A surface made largely of exposed loops, where lysines, glutamates and asparagines surround a small nonpolar patch, poses a chemical problem: a binder has to cover the hydrocarbon while compensating polar groups for the water they lose. The site here was such a surface, on a ribonuclease P protein component from a Poribacteria bacterium, and the binder was a nanobody. All complexes were modeled, and all binding outcomes were predictions from those models, not measurements.

Target: MKYEKIRRGWQFEKVYKEGSKYSDDLFVLYALPNNTKEVRIGLTVTKKIGKSVQRNRIKRLIREAIRLTDGILPGNDIVVVARKSSAKLKCYQVKNSLNQLLRRAKLIET

Starting nanobody: QVQLVESGGGLVQVGGSLRLSCVVSGSISNIYAIGWYRQAPGKRREMVADIRKSGRKYYAGSVKGRFTISRDNAKKTSYLQMNNVKPEDTGVYYCRLVSSDVYWGQGTQVTVSS

Here is the predicted structure of the unmutated complex.
């Protein structure tokens, strides 16, 4: 699906402070209603997770999983935080985890 | 100009019932969702109930089985039926419409007293 990126630090901070939180062993997902018609998505993979190559791979896996997800409810800001390295995981494992968190957040129907 | 007006708030006894209404005025196309959110004193605004374009209904765990969301498309109105209310249901209730843009109402106060 198509979405906008969360780019600025204050946008991340607002979602962390005000958003609803859902987690599993791989990710924390924060969700906050916004005042636009857009779905905006931010990714947080800190240096504690791994080296630059590993962090970039994790980000790519998360983006790919989100791209393969249909029907995310518009008008929401979503931040995905990696809790541990998922660089060794296959795409379907990342997608499965993220989709379960999105369903718990009531952001997808399937 | 799209506007949402909530009504039906007020004082209600613990265990009682109250029905909130949200009337949508103006030209609306492509409704994705209409929902109810609440904000208690000192807390963040939280989702209470939501009805999607498909007609599917979602509820916060704390209200499931007690609250029912519905809509009347002819009257452009959403309802929140609140049954068996508890003190923790106290707060300002806001209607939210997700369509070509996102709209909020001004809120209606619900106070649950013992």

Residues are numbered sequentially along each chain, not by an antibody scheme. Initially, the binder's CDR1 touched target Pro74, CDR2 met Leu73, Lys106 and Glu109, and CDR3 lay along the stretch from Pro33 to Thr36 and beside Pro74 and Gly75. Each mutant was made from, and compared with, the best design so far, called the template.

Arginine in place of Tyr58, in CDR2, gave a large predicted loss. The tyrosine had rested against target Lys106, whereas the mutant could not be placed reliably on the target. The mutation probably removed a useful flat surface and brought like charges together.

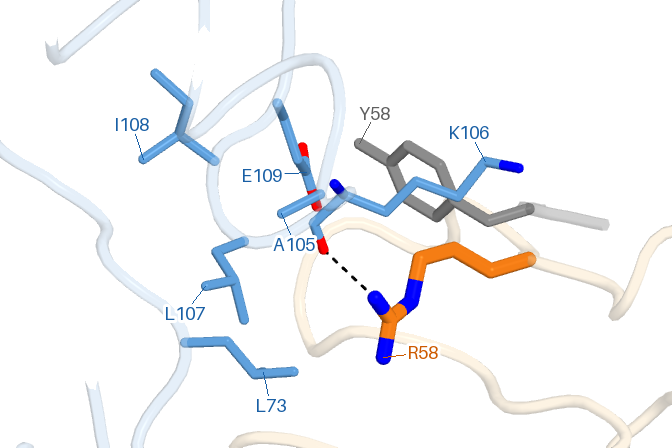
Arginine in place of Tyr58 near target Lys106 and Glu109, with the old side chain gray, the new one orange and target residues blue. The close-ups each come from a single predicted structure, whose polar contacts are dashed; the discussion ignores those that don't recur across predictions.

With valine in place of Ala33, in CDR1, the nanobody was predicted to bind far more tightly. Alanine had hardly reached target Leu73, but valine settled against it, and binder Val98 gained contact with target Lys37. The extra methyl groups likely filled a gap over the nonpolar patch. This mutant became the template.

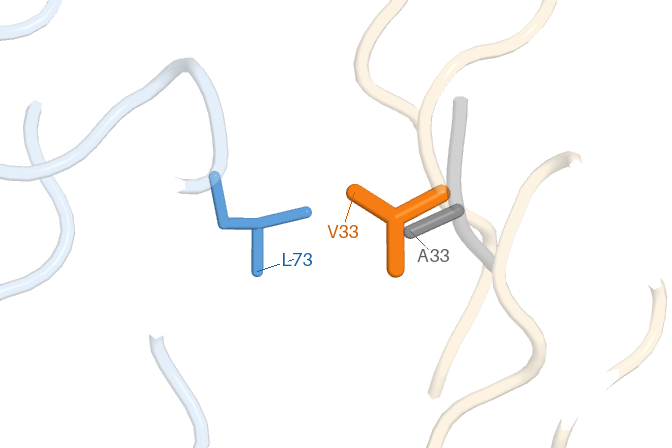
Valine in place of Ala33, beside target Leu73.

Glutamine in place of Tyr58, together with serine in place of Val102 in CDR3, made a poorer predicted binder. Glutamine kept the tyrosine's contact with target Lys106 but lost the one it now had with Glu109. Serine stayed against target Asn35 and Thr36 and added a hydrogen bond to the Asn34 backbone. In the framework, Trp104 gained contact with target Pro33 and Arg44 stopped leaning on Glu18. Both mutations removed nonpolar surface, and either might have been responsible.

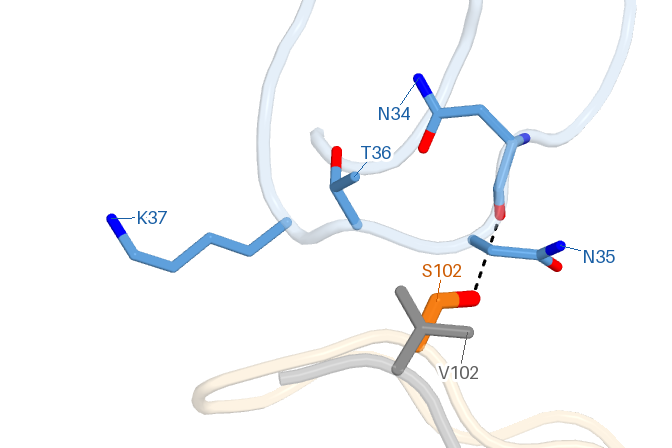
Serine in place of Val102, with target Asn34, Asn35, Thr36 and Lys37.

Threonine in place of Val102 brought a predicted gain. It preserved valine's contacts with target Asn35 and Thr36 while adding hydrogen bonds to the backbone of Asn34 and Thr36. Threonine has nearly valine's branched shape, so it plausibly supplied a hydroxyl to the loop without disturbing the fit. The mutation was carried forward.

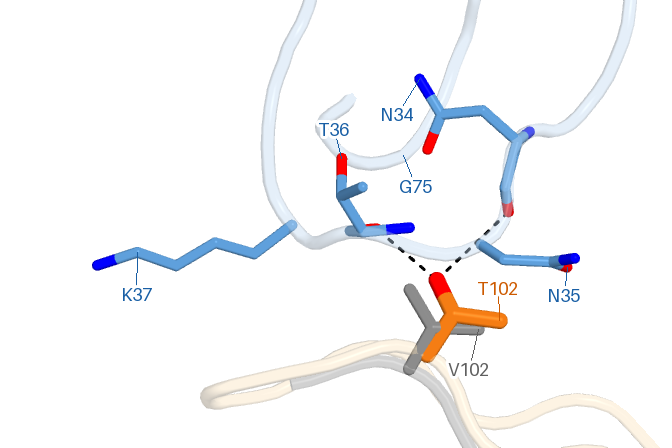
Threonine in place of Val102, with target Asn34 through Lys37 and Gly75.

A mutant with phenylalanine in place of Tyr58 and serine in place of Asp101, in CDR3, was a better predicted binder. Phenylalanine lay against target Lys106 and Glu109 as tyrosine had, suggesting that the hydroxyl was dispensable. Serine, like aspartate, only brushed target Asn35, Thr36 and Lys37. Binder Arg56 regained a hydrogen bond to the Glu109 backbone. Neither mutation could be credited alone, and both entered the template.

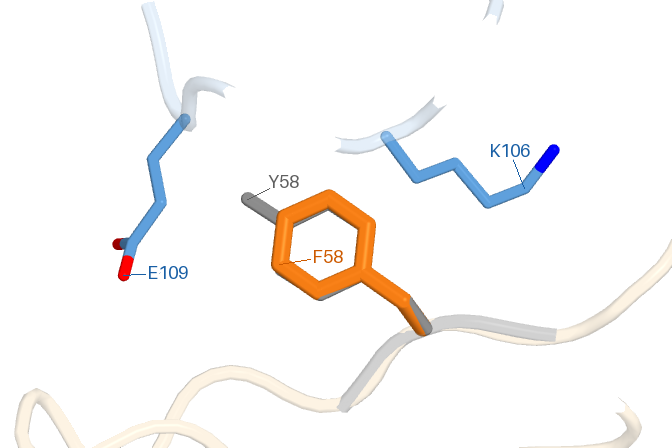
Phenylalanine in place of Tyr58, against target Lys106 and Glu109.

Aspartate in place of Ser100, in CDR3, left predicted binding about the same, and the template stood. Both side chains merely grazed target Lys37, so the new negative charge apparently found no productive pairing with it.

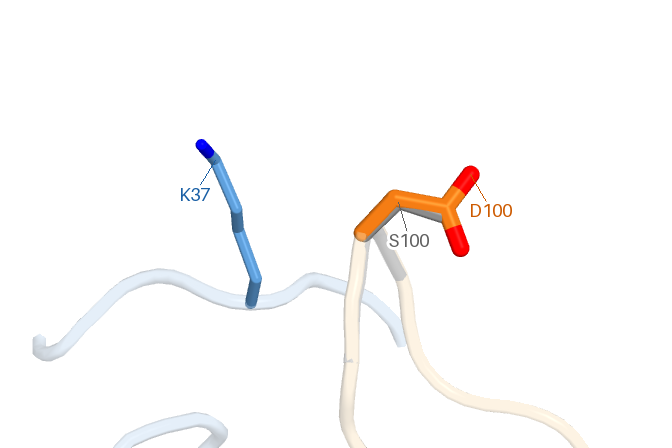
Aspartate in place of Ser100, near target Lys37.

Glycine in place of Tyr59, in CDR2, also made little predicted difference and was not kept. The position had only marginal contact with target Lys106 before and after, so this ring seemed to contribute little to the interface.

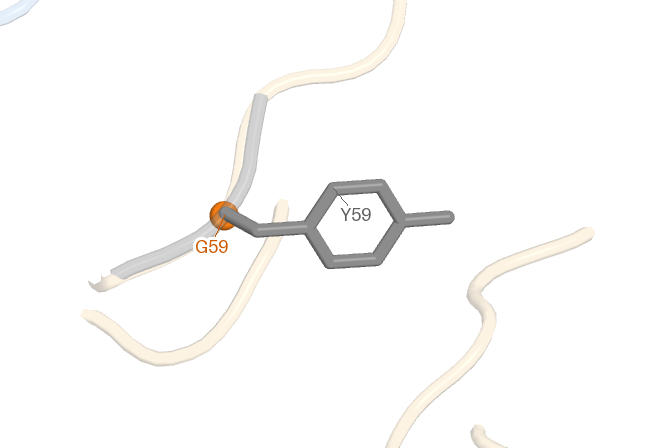
Glycine in place of Tyr59, with no target residue close enough to be drawn.

With lysine in place of Ser101, predicted binding was essentially unchanged, and serine stayed. Either residue only skimmed target Asn35, Thr36 and Lys37. A long, charged side chain could presumably remain in solvent at this edge.

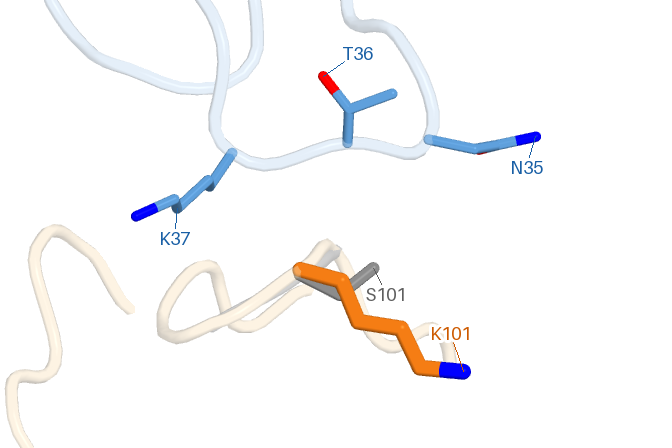
Lysine in place of Ser101, near target Asn35, Thr36 and Lys37.

Arginine in place of Val98, in CDR3, produced a far poorer predicted binder. Valine had sat against target Lys37 and Pro74, and without it no dependable binding arrangement emerged. Arginine was probably too long for that space, and its charge unwelcome beside the lysine.

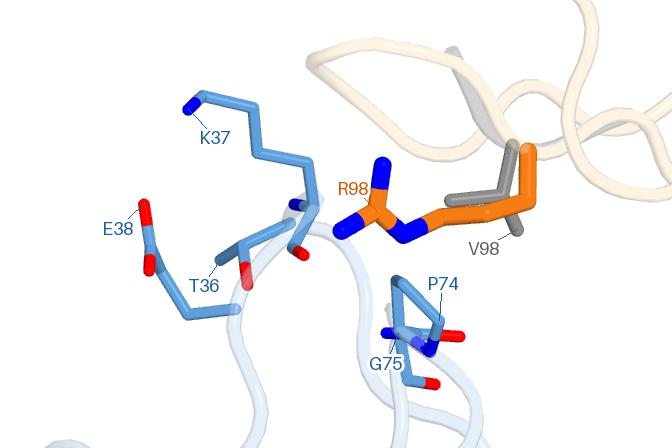
Arginine in place of Val98, laid onto the template's pose near target Lys37 and Pro74.

The mutant with methionine in place of Arg52, in CDR2, was predicted to bind much more weakly. Arginine had touched target Leu73 and Glu109 and hydrogen-bonded to the Lys106 backbone, while the mutant's placement was uncertain. Methionine can imitate arginine's hydrocarbon stem but has neither its charge nor its hydrogen-bond donors, which suggested that the polar tip mattered.

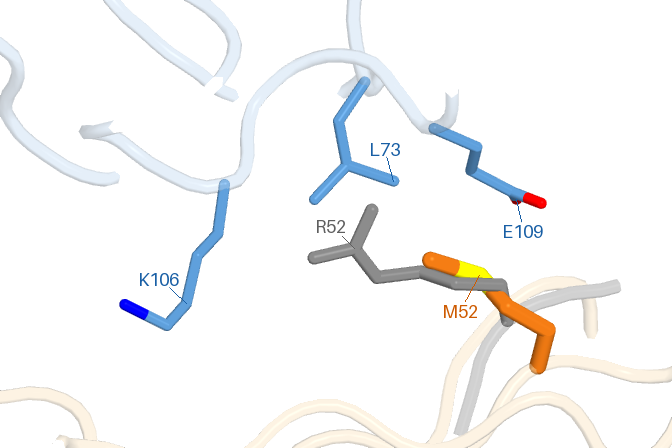
Methionine in place of Arg52, laid onto the template's pose near target Leu73, Lys106 and Glu109.

Proline in place of Arg52, combined with tyrosine in place of Thr102, caused a large predicted loss. No trustworthy complex was obtained. Proline could not reproduce arginine's reach to target Lys106 and Glu109, and tyrosine may have crowded the loop that threonine had bonded to. Losing Arg52 had already been costly alone, so tyrosine's share remained unknown.

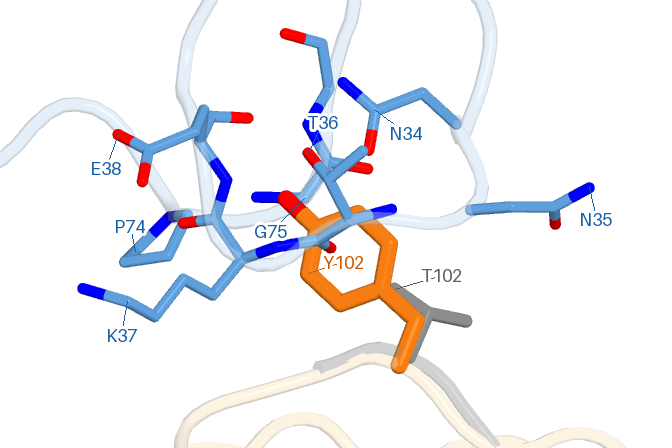
Tyrosine in place of Thr102, laid onto the template's pose near target Asn34 through Glu38 and Pro74 through Asn76.

Histidine in place of Tyr32, in CDR1, along with aspartate in place of Thr102, led to much weaker predicted binding. The nanobody moved to a different position on the target. Tyrosine had covered target Pro74, but histidine found no consistent partner, and aspartate lay against target Tyr92, having given up threonine's bonds to Asn34 and Thr36. This mutant could not separate the two effects.

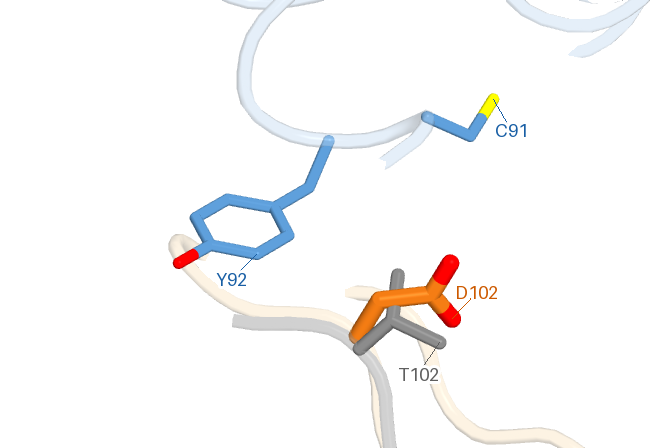
Aspartate in place of Thr102 near target Cys91 and Tyr92, with the template laid onto the mutant's pose.

Aspartate in place of Thr102, on its own, was a large predicted loss. Threonine's hydrogen bonds to the target loop gave way to an uncertain placement of the whole binder. A carboxylate cannot donate to backbone carbonyls and is costly to bury, either of which might explain this. Aspartate thus sufficed for a loss like the preceding one, leaving the histidine's effect unresolved.

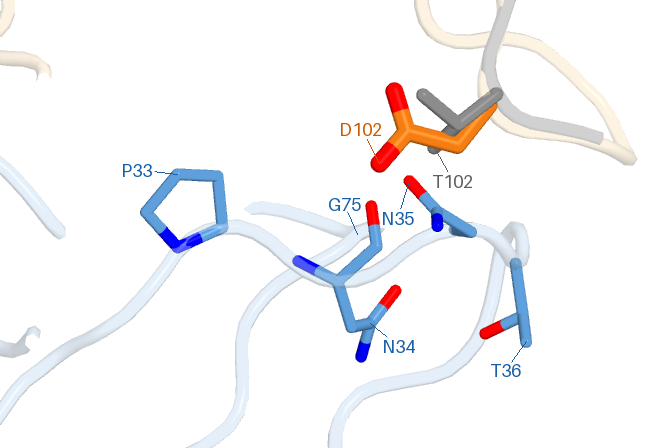
Aspartate in place of Thr102, laid onto the template's pose near target Pro33 through Thr36.

Tyrosine in place of Val33 yielded no clear predicted change, so valine remained. The ring kept contact with target Leu73 and reached Pro74, hydrogen-bonding to its backbone. Binder Arg52 exchanged its packing against target Glu109 for a salt bridge, but binder Ser54 lost its hydrogen bond to that glutamate. These changes may have offset each other.

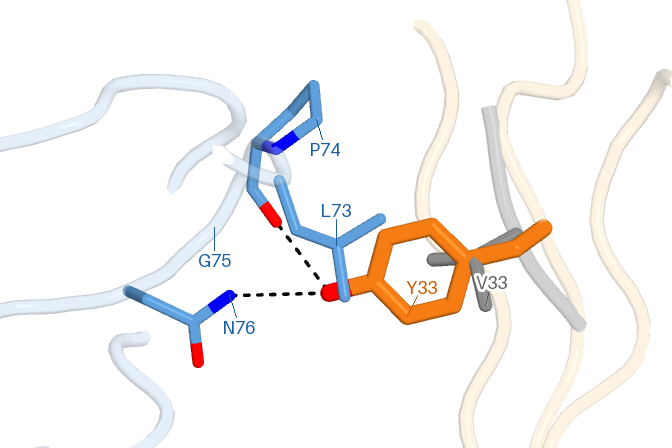
Tyrosine in place of Val33, with target Leu73, Pro74, Gly75 and Asn76.

A mutant carrying methionine in place of Val33 was predicted to bind about as tightly as the template and was not adopted. Methionine met target Leu73 just as valine had. Reaching that leucine seemed to matter more than the side chain's exact shape.

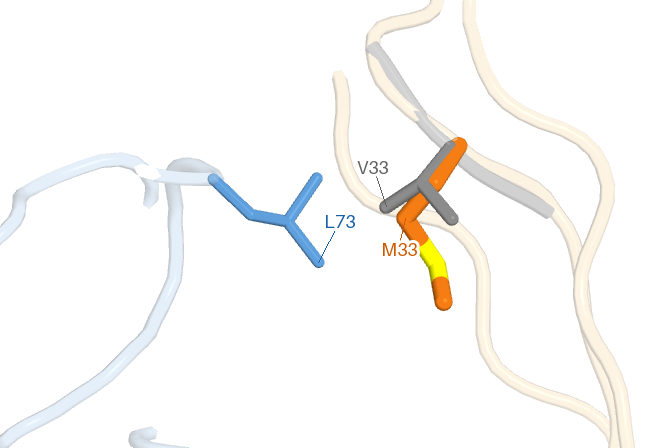
Methionine in place of Val33, beside target Leu73.

Tyrosine in place of Phe58, with valine in place of Thr102, restored two starting residues and gave a predicted loss. Tyrosine still touched target Lys106 and Glu109, and valine met Asn35 and Thr36, but threonine's backbone hydrogen bonds were gone. Binder Arg52 also lost its packing against Glu109, and Arg56 its bond to that residue's backbone. The result agreed with threonine's earlier advantage, without isolating the effect at position 58.

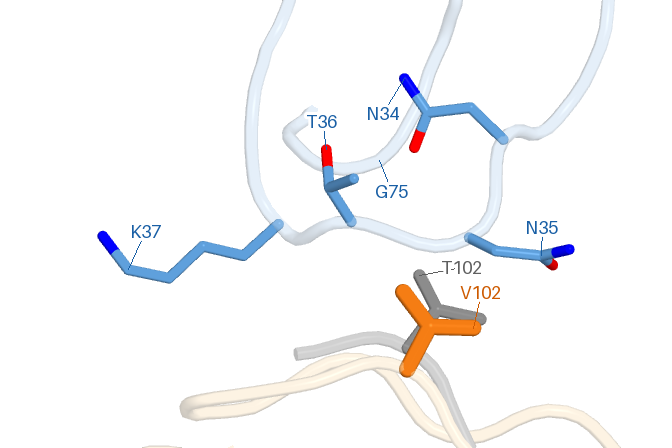
Valine in place of Thr102, with target Asn34 through Lys37 and Gly75.

Isoleucine in place of Ser99, in CDR3, was predicted to weaken binding greatly. Both residues made only glancing contact with target Lys37, so the contacts did not explain the result. An effect on the shape of CDR3 was one possibility.

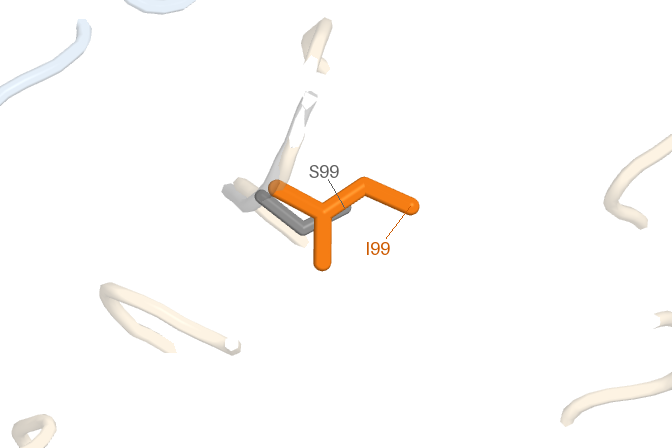
Isoleucine in place of Ser99, with no target residue close enough to be drawn.

Asparagine in place of Thr102 made a much poorer predicted binder. It lay against target Asn35 and Thr36 but formed none of threonine's backbone hydrogen bonds. Since valine had also lacked them and fared less badly, the compact, branched shape probably mattered as well.

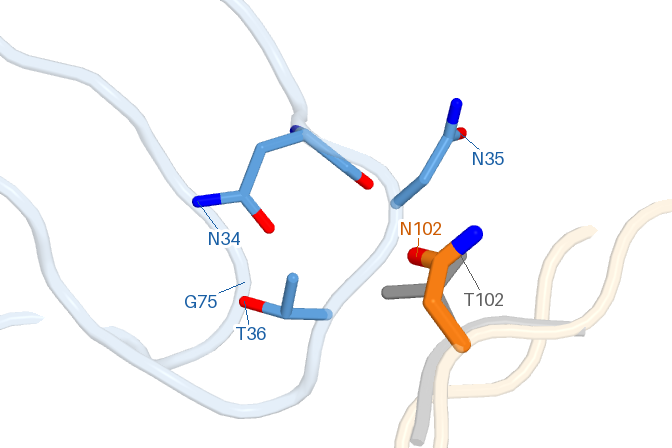
Asparagine in place of Thr102, with target Asn34, Asn35, Thr36 and Gly75.

The best design overall carried valine in place of Ala33, phenylalanine in place of Tyr58, serine in place of Asp101 and threonine in place of Val102. It was predicted to bind far more tightly than the starting nanobody, with a confidently modeled interface.

Final nanobody: QVQLVESGGGLVQVGGSLRLSCVVSGSISNIYVIGWYRQAPGKRREMVADIRKSGRKFYAGSVKGRFTISRDNAKKTSYLQMNNVKPEDTGVYYCRLVSSSTYWGQGTQVTVSS

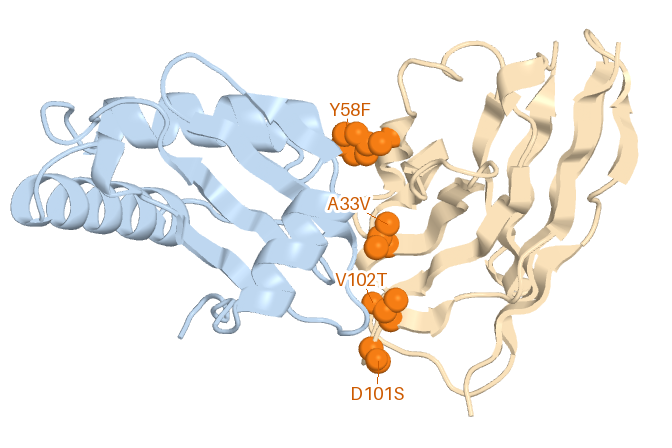
The final complex, with the target pale blue, the binder pale orange and side chains that differ from the start as orange spheres.

The predictions favored covering target Leu73 with something larger than alanine at binder position 33, where valine sufficed, and keeping a compact nonpolar residue at 98, beside Tyr32 on target Pro74. Around target Lys106 and Glu109, they favored arginine at 52 and an aromatic ring at 58, accompanied by hydrogen bonds from Ser54 and Arg56. Along target Asn34 through Thr36, they favored threonine at 102, small, branched and able to bond to backbone. Binder Tyr37, Arg44, Arg96 and Trp104 also contacted the target but were never varied, while positions 59, 100 and 101 tolerated the mutations tried. The choices to avoid, on these predictions, were arginine at 58 or 98 next to the target's lysines, removal of Arg52, aspartate or asparagine at 102, and isoleucine at 99.